The target is bacterial holo-[acyl-carrier-protein] synthase, which attaches a phosphopantetheine arm to acyl carrier protein. The site is a mostly helical surface where arginines lie beside aromatic and other nonpolar side chains.

Target sequence: MVMGIGTDLTEIGRVERSIARFGERFLERVFTAGEQAYCLRKKGSGESFAARFAAKEAGAKALGTGISRGVSWKEFEVRREPGQRPTLHLSGRAAELAKAMGVVRISLSLTHSRELAMAVVIMEQ

Starting minibinder, 67 residues: DFEKEEKELLKKPYLTTEEVSKYFDFIKFKDIKDEKGKIKEANTMESKVGNIYYVYEEDGDFKVLRA

In silico complex, binder last:
Amino acid sequence: MVMGIGTDLTEIGRVERSIARFGERFLERVFTAGEQAYCLRKKGSGESFAARFAAKEAGAKALGTGISRGVSWKEFEVRREPGQRPTLHLSGRAAELAKAMGVVRISLSLTHSRELAMAVVIMEQ
Amino acid sequence: DFEKEEKELLKKPYLTTEEVSKYFDFIKFKDIKDEKGKIKEANTMESKVGNIYYVYEEDGDFKVLRA
Repeated sequence: MVMGIGTDLTEIGRVERSIARFGERFLERVFTAGEQAYCLRKKGSGESFAARFAAKEAGAKALGTGISRGVSWKEFEVRREPGQRPTLHLSGRAAELAKAMGVVRISLSLTHSRELAMAVVIMEQ
Repeated sequence: DFEKEEKELLKKPYLTTEEVSKYFDFIKFKDIKDEKGKIKEANTMESKVGNIYYVYEEDGDFKVLRA
């Protein structure tokens, strides 16, 4: 049973400008250390950051909370093992809420165009 | 004393990138309109005392408006 679904479109240029202007403070507010390490190794790292930004927004929408009320950006982590699809992992209050909803499976899909990153998150019982 | 620091920062017509990044934390992206109706790409940001502001670039520096 689908317990929640979330989608988000994120402007890649807007994420890139925030990184260029605010650097570590923006990165540390929004992204885990693992996400930063992964994205900085990639050609066109702004696209990878924007996709993860979209994934966190989509995950928060799927929970029904948004990034608010103790649910923070870093509580949604995109992980990708070599040769594997990206996955979304919850921690803290986000994980507690997902467990309270009966969520046992989280599906993530990421895509982008030249200007936009998109994420879809589905949370299932 | 963050209340005094915030008051002094907000007396300035513009803040530098360093001033913004040291004192405010990112909340979300926000589009706002200036007094001429022009769209500005702002960030909603939280000060160290918890006040919420719109922060956007103008002329290489930043303007800060109470949200």

All structures and outcomes here are predicted by computation, and none is measured in a laboratory. Each design is made from, and compared with, the best so far, called the incumbent. Mutations are always in the binder.

## Design 1

Q: Glu41 contacts target Arg14 and Arg17 and sits near the like-charged target Glu11. What does E41Q do?

A: It ranks higher and becomes the incumbent. Gln41 hydrogen-bonds to target Glu11 and Arg17 and still rests against Arg14. Removing the charge probably relieves repulsion while keeping a polar partner for these residues.

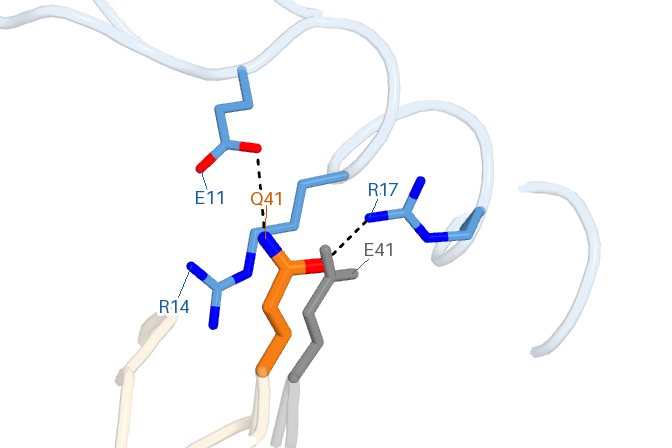
E41Q with target Glu11, Arg14 and Arg17, showing the old side chain in gray, the new in orange and target residues in blue. Here and below, any dashes link polar atoms that lie close in one sampled model; the text counts only contacts that most of the models share.

## Design 2

Q: Thr17 touches target Arg21 and Phe22, while binder Phe26 nestles against target Phe26, Val30, Phe53 and Trp73. How do T17W and F26M fare together?

A: The pair ranks far lower and is dropped. The binder cannot be placed reliably, and this design alone cannot show which mutation is responsible.

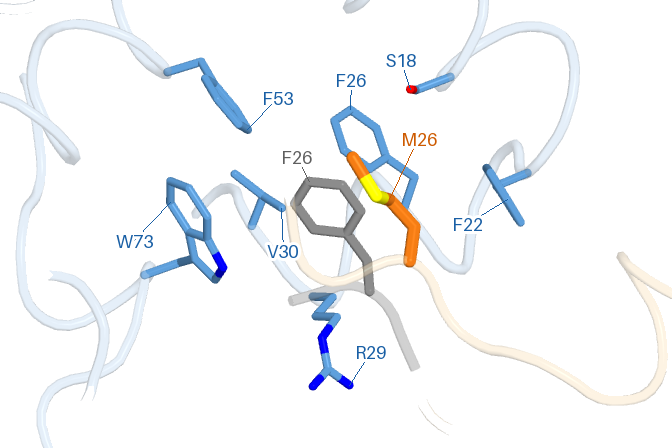
F26M with target residues including Phe26, Val30, Phe53 and Trp73.

## Design 3

Q: What about T17W alone, replacing the threonine that hydrogen-bonds to target Arg21 and leans on Phe22?

A: This also ranks far lower, with no dependable binding arrangement. Tryptophan is enough to cause the drop, probably because it is too bulky for the spot where the binder's second helix meets the target.

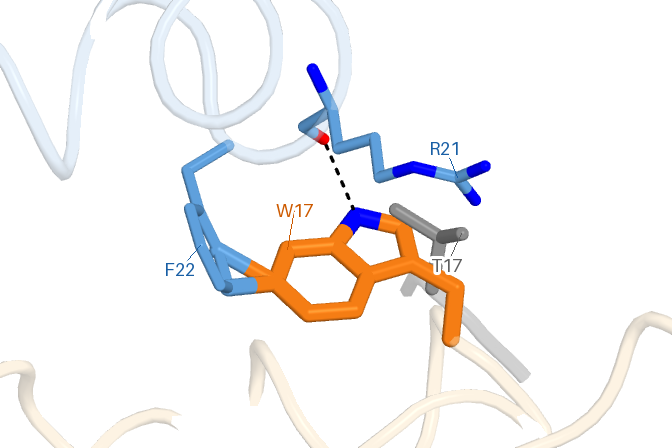
T17W beside target Arg21 and Phe22.

## Design 4

Q: Ser21 makes a backbone hydrogen bond to target Arg25, and Asn43 only grazes target Ser18 and Phe22. What follows from S21I with N43Y?

A: The design ranks higher, and both mutations carry forward. Ile21 keeps the backbone bond and lies against target Phe22 and Arg25. Tyr43 hydrogen-bonds to target Ser18 and also meets Phe22. Covering that ring more fully may explain their joint gain.

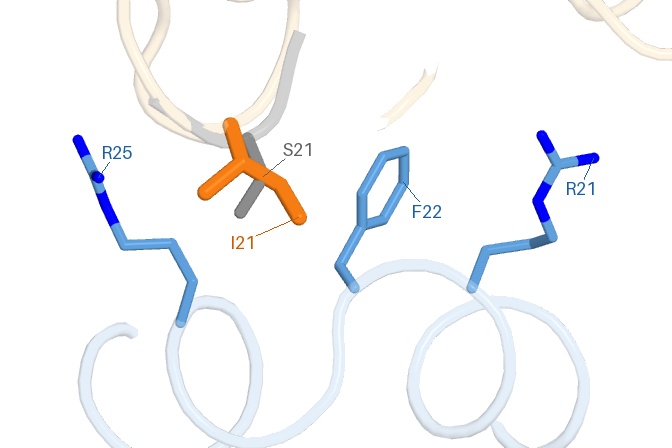
S21I with target Arg21, Phe22 and Arg25.

## Design 5

Q: Phe29 rests on target Arg14, Val15 and Phe53, and Tyr43 on target Ser18 and Phe22. What happens with F29T and Y43A?

A: The result ranks far lower, so the incumbent stays. No trustworthy placement emerges. Losing both rings probably removes much of the packing supplied by the binder's strands.

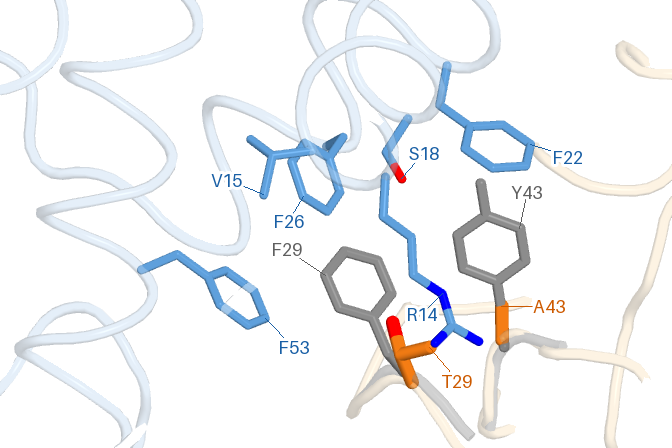
F29T and Y43A laid onto the earlier design's pose, with target residues including Arg14, Val15, Ser18, Phe22 and Phe53.

## Design 6

Q: Thr17 contacts target Arg21 and Phe22, Lys22 has no lasting partner, and Lys28 brushes target Trp73. Where do T17S, K22D and K28R lead?

A: Together they rank higher, giving a new incumbent. Ser17 bonds to the backbone of target Arg21, and Arg28 makes only glancing contacts. Asp22 forms a salt bridge with target Arg25, which binder Asp25 gives up. An acid plausibly suits this positive surface better than lysine, though no mutation is tested alone.

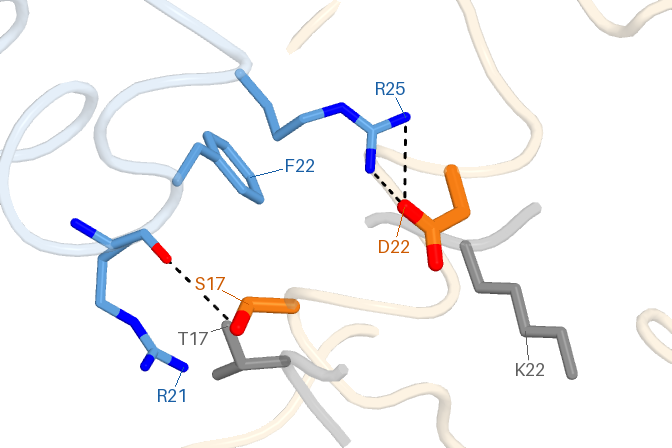
T17S and K22D with target Arg21, Phe22 and Arg25.

## Design 7

Q: Ile21 lies against target Phe22 and Arg25, while Arg28 skims target Glu57, Ile67 and Trp73. How does I21F with R28L compare?

A: It ranks far lower and is set aside. Phe21 additionally reaches target Phe26 and Arg29, and Leu28 remains peripheral. However, Ser17 loses its bond to target Arg21, and Val20 leaves target Phe22. The larger ring may shift the helix, although losing the Arg28 charge could also matter.

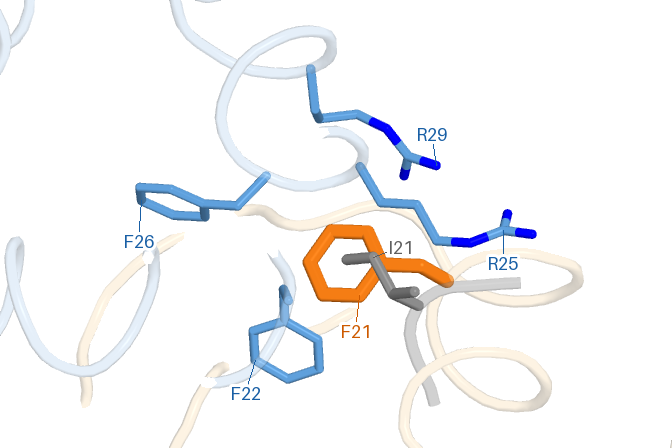
I21F with target Phe22, Arg25, Phe26 and Arg29.

## Design 8

Q: Ser17 meets target Arg21 and Phe22, Lys30 makes a backbone bond to target Arg14, and Gln41 bonds to target Glu11 and Arg17. What do S17R, K30D and Q41Y do?

A: They rank far lower, and none is kept. Arg17 and Tyr41 of the binder still touch the target but lose their predecessors' hydrogen bonds, while Asp30 keeps the backbone bond. The lost bonds, or a long positive side chain beside target Arg21, may be responsible.

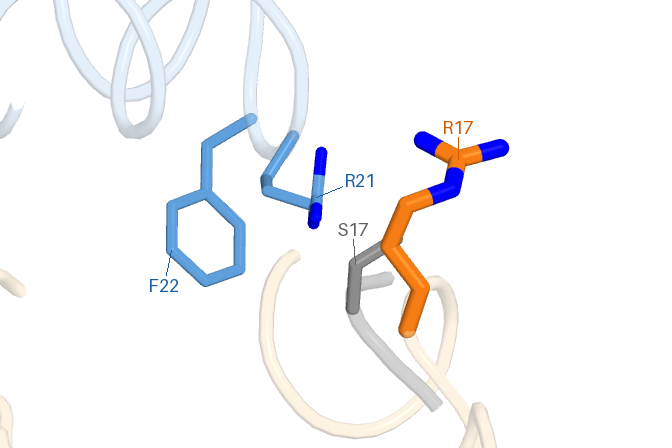
S17R beside target Arg21 and Phe22.

## Design 9

Q: Binder Phe26 covers target Phe26, Val30, Phe53 and Trp73, Ile27 makes a backbone bond to target Trp73, and Gln41 contacts target Glu11, Arg14 and Arg17. What comes of F26T, I27Y and Q41D?

A: The ranking is about the same, and the incumbent holds. Thr26 takes over the backbone bond to Trp73, Tyr27 settles against target Phe22 and Phe26, and Asp41 forms salt bridges with target Arg14 and Arg17. These contacts may offset the missing phenylalanine.

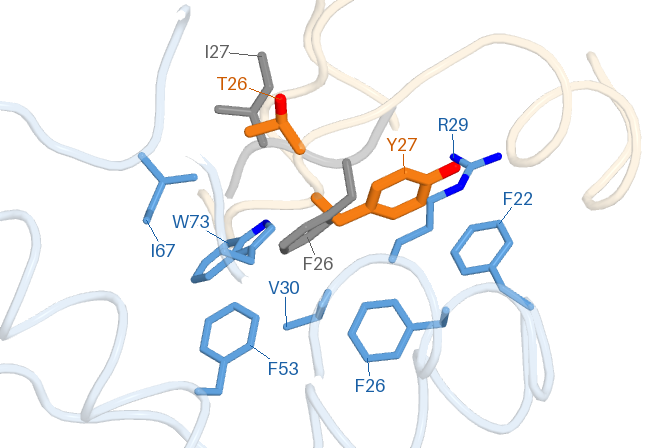
F26T and I27Y with target residues including Phe22, Phe26, Phe53 and Trp73.

## Design 10

Q: Lys30 makes a backbone hydrogen bond to target Arg14. What does K30D do alone?

A: It ranks about level and is not adopted. The bond persists, as expected for a contact that needs no particular side chain. This points toward S17R, Q41Y or the combination as the trouble in design 8.

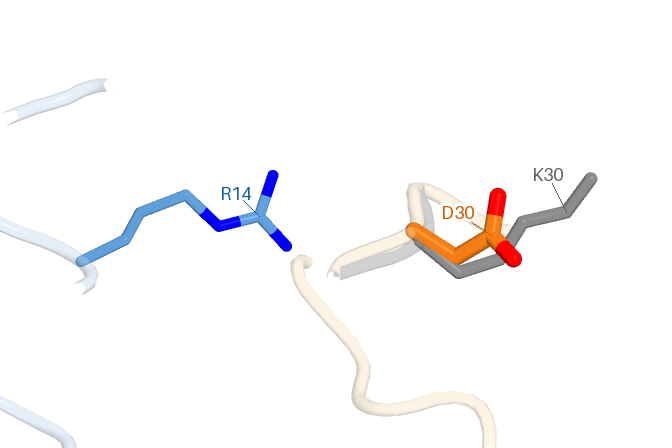
K30D beside target Arg14.

## Design 11

Q: Neither Glu46, on a strand, nor Asp59, in a loop, consistently touches the target. How do E46R and D59N fare?

A: This design ranks higher and takes over as incumbent. Neither new residue finds a regular target partner. Ile21 gains packing against target Arg29, but the contacts do not clearly explain the improvement.

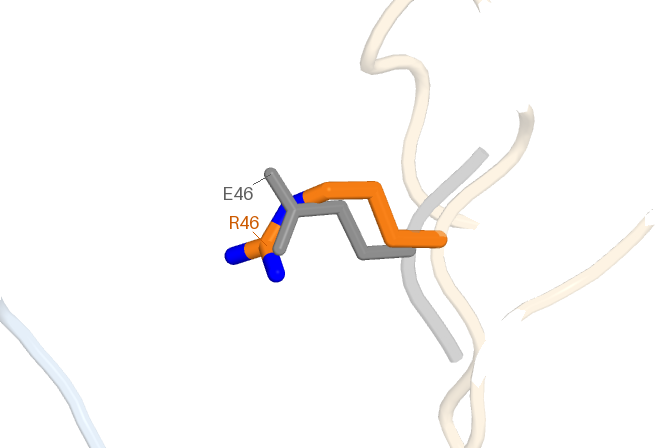
E46R, with no target residue near enough to draw.

## Design 12

Q: Phe24 makes a backbone bond to target Arg29, and Asp25 now forms a salt bridge with the same arginine. What is the effect of F24W with D25E?

A: The rank hardly moves, and neither is retained. Trp24 has no stable target contact and Ile21 lets go of Arg29, while Glu25 keeps the salt bridge and adds packing there. Gains and losses may cancel.

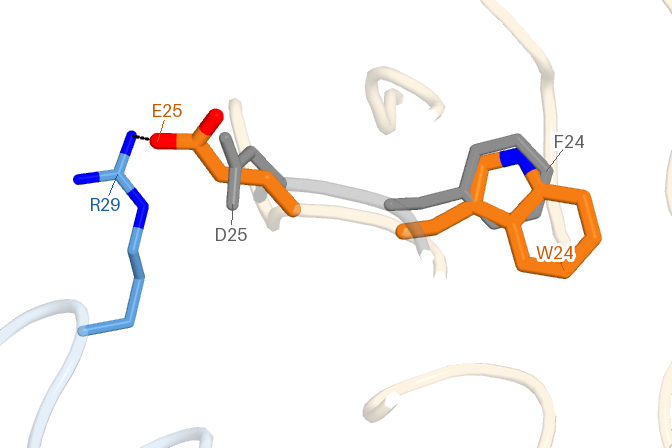
F24W and D25E beside target Arg29.

## Design 13

Q: What if D25E alone lengthens the acid paired with target Arg29?

A: It ranks about even, leaving the incumbent in place. Glu25 only grazes Arg29, which suggests that this salt bridge contributes little.

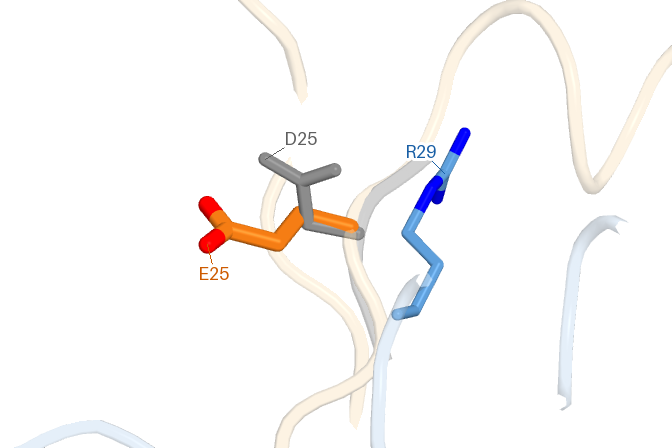
D25E beside target Arg29.

## Design 14

Q: Ile21 lies across target Phe22, Arg25 and Arg29, and binder Phe26 across target Phe26, Val30, Phe53 and Trp73. Where does I21T with F26I rank?

A: It ranks lower and is discarded. Thr21 stops packing against Arg29, and of those four nonpolar partners, Ile26 packs only against target Phe26. Reduced nonpolar coverage is the likely cost, with neither mutation isolated.

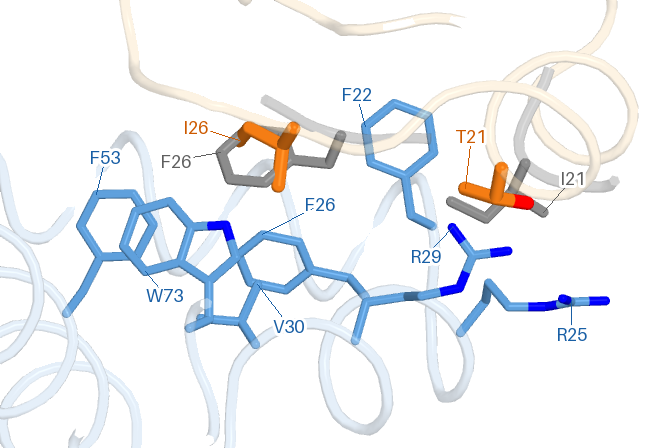
I21T and F26I with target residues including Phe22, Phe26, Arg29, Phe53 and Trp73.

## Design 15

Q: Phe29 sits against target Arg14, Val15 and Phe53. What does F29E bring?

A: The design ranks far lower and is rejected. Its position on the target is uncertain. Despite the nearby arginine, a charged side chain probably cannot replace a ring against valine and phenylalanine.

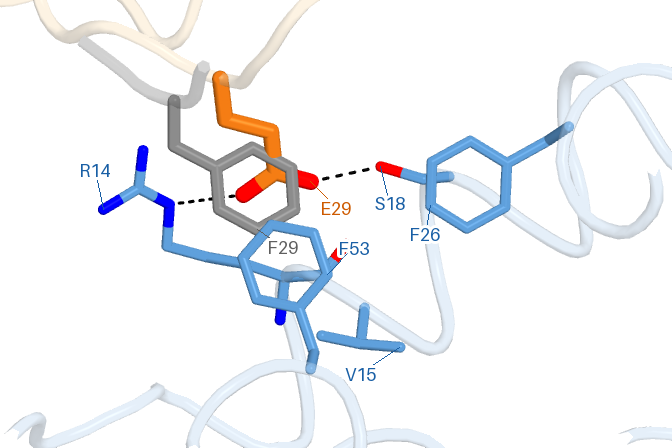
F29E with target residues including Arg14, Val15 and Phe53.

## Design 16

Q: Tyr43 hydrogen-bonds to target Ser18 and leans on target Phe22. What happens when Y43N restores the starting residue?

A: The reversal ranks lower, so tyrosine stays. Asn43 scarcely reaches either partner, and Ile21 and Phe24 lose contacts with target Arg29. This supports a contribution from Tyr43 itself in design 4, probably through its reach and ring.

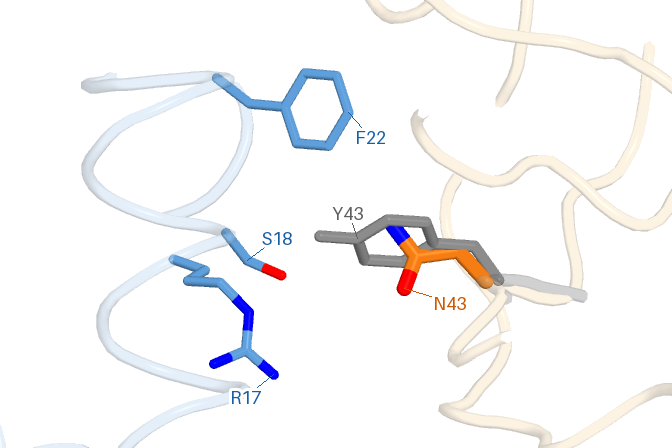
Y43N with target Arg17, Ser18 and Phe22.

## What the predictions favor

Design 11 is the overall best and ranks far higher than the start, with a confidently predicted interface. It carries T17S, S21I, K22D, K28R, E41Q, N43Y, E46R and D59N.

Final sequence: DFEKEEKELLKKPYLTSEEVIDYFDFIRFKDIKDEKGKIKQAYTMRSKVGNIYYVYEENGDFKVLRA

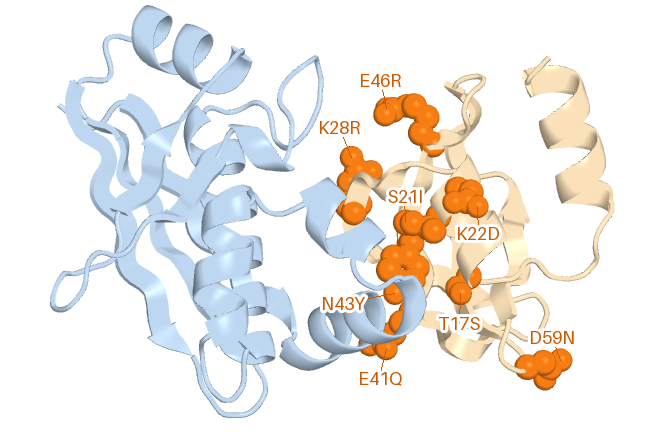
The final complex, with the target pale blue, the binder pale orange and side chains that differ from the start as orange spheres.

The predictions favor covering the target's nonpolar surface. The clearest cases are binder Phe29 against target Val15 and Phe53, and Tyr43 against target Ser18 and Phe22. Binder Ile21 and Phe26 extend that coverage, although the latter can be spared in a design that also carries Tyr27 and Asp41.

Around this core, they favor a small polar residue at binder position 17 and glutamine over glutamate at 41. Binder Asp22, Asp31 and Glu57 pair with target arginines, while positions 25 and 30 tolerate the mutations tried.

The changes to avoid are bulk at binder position 17, an acid at 29 and loss of the ring at 43. Phenylalanine at 21 and tyrosine at 41 are also suspect, though each is tested only alongside other mutations.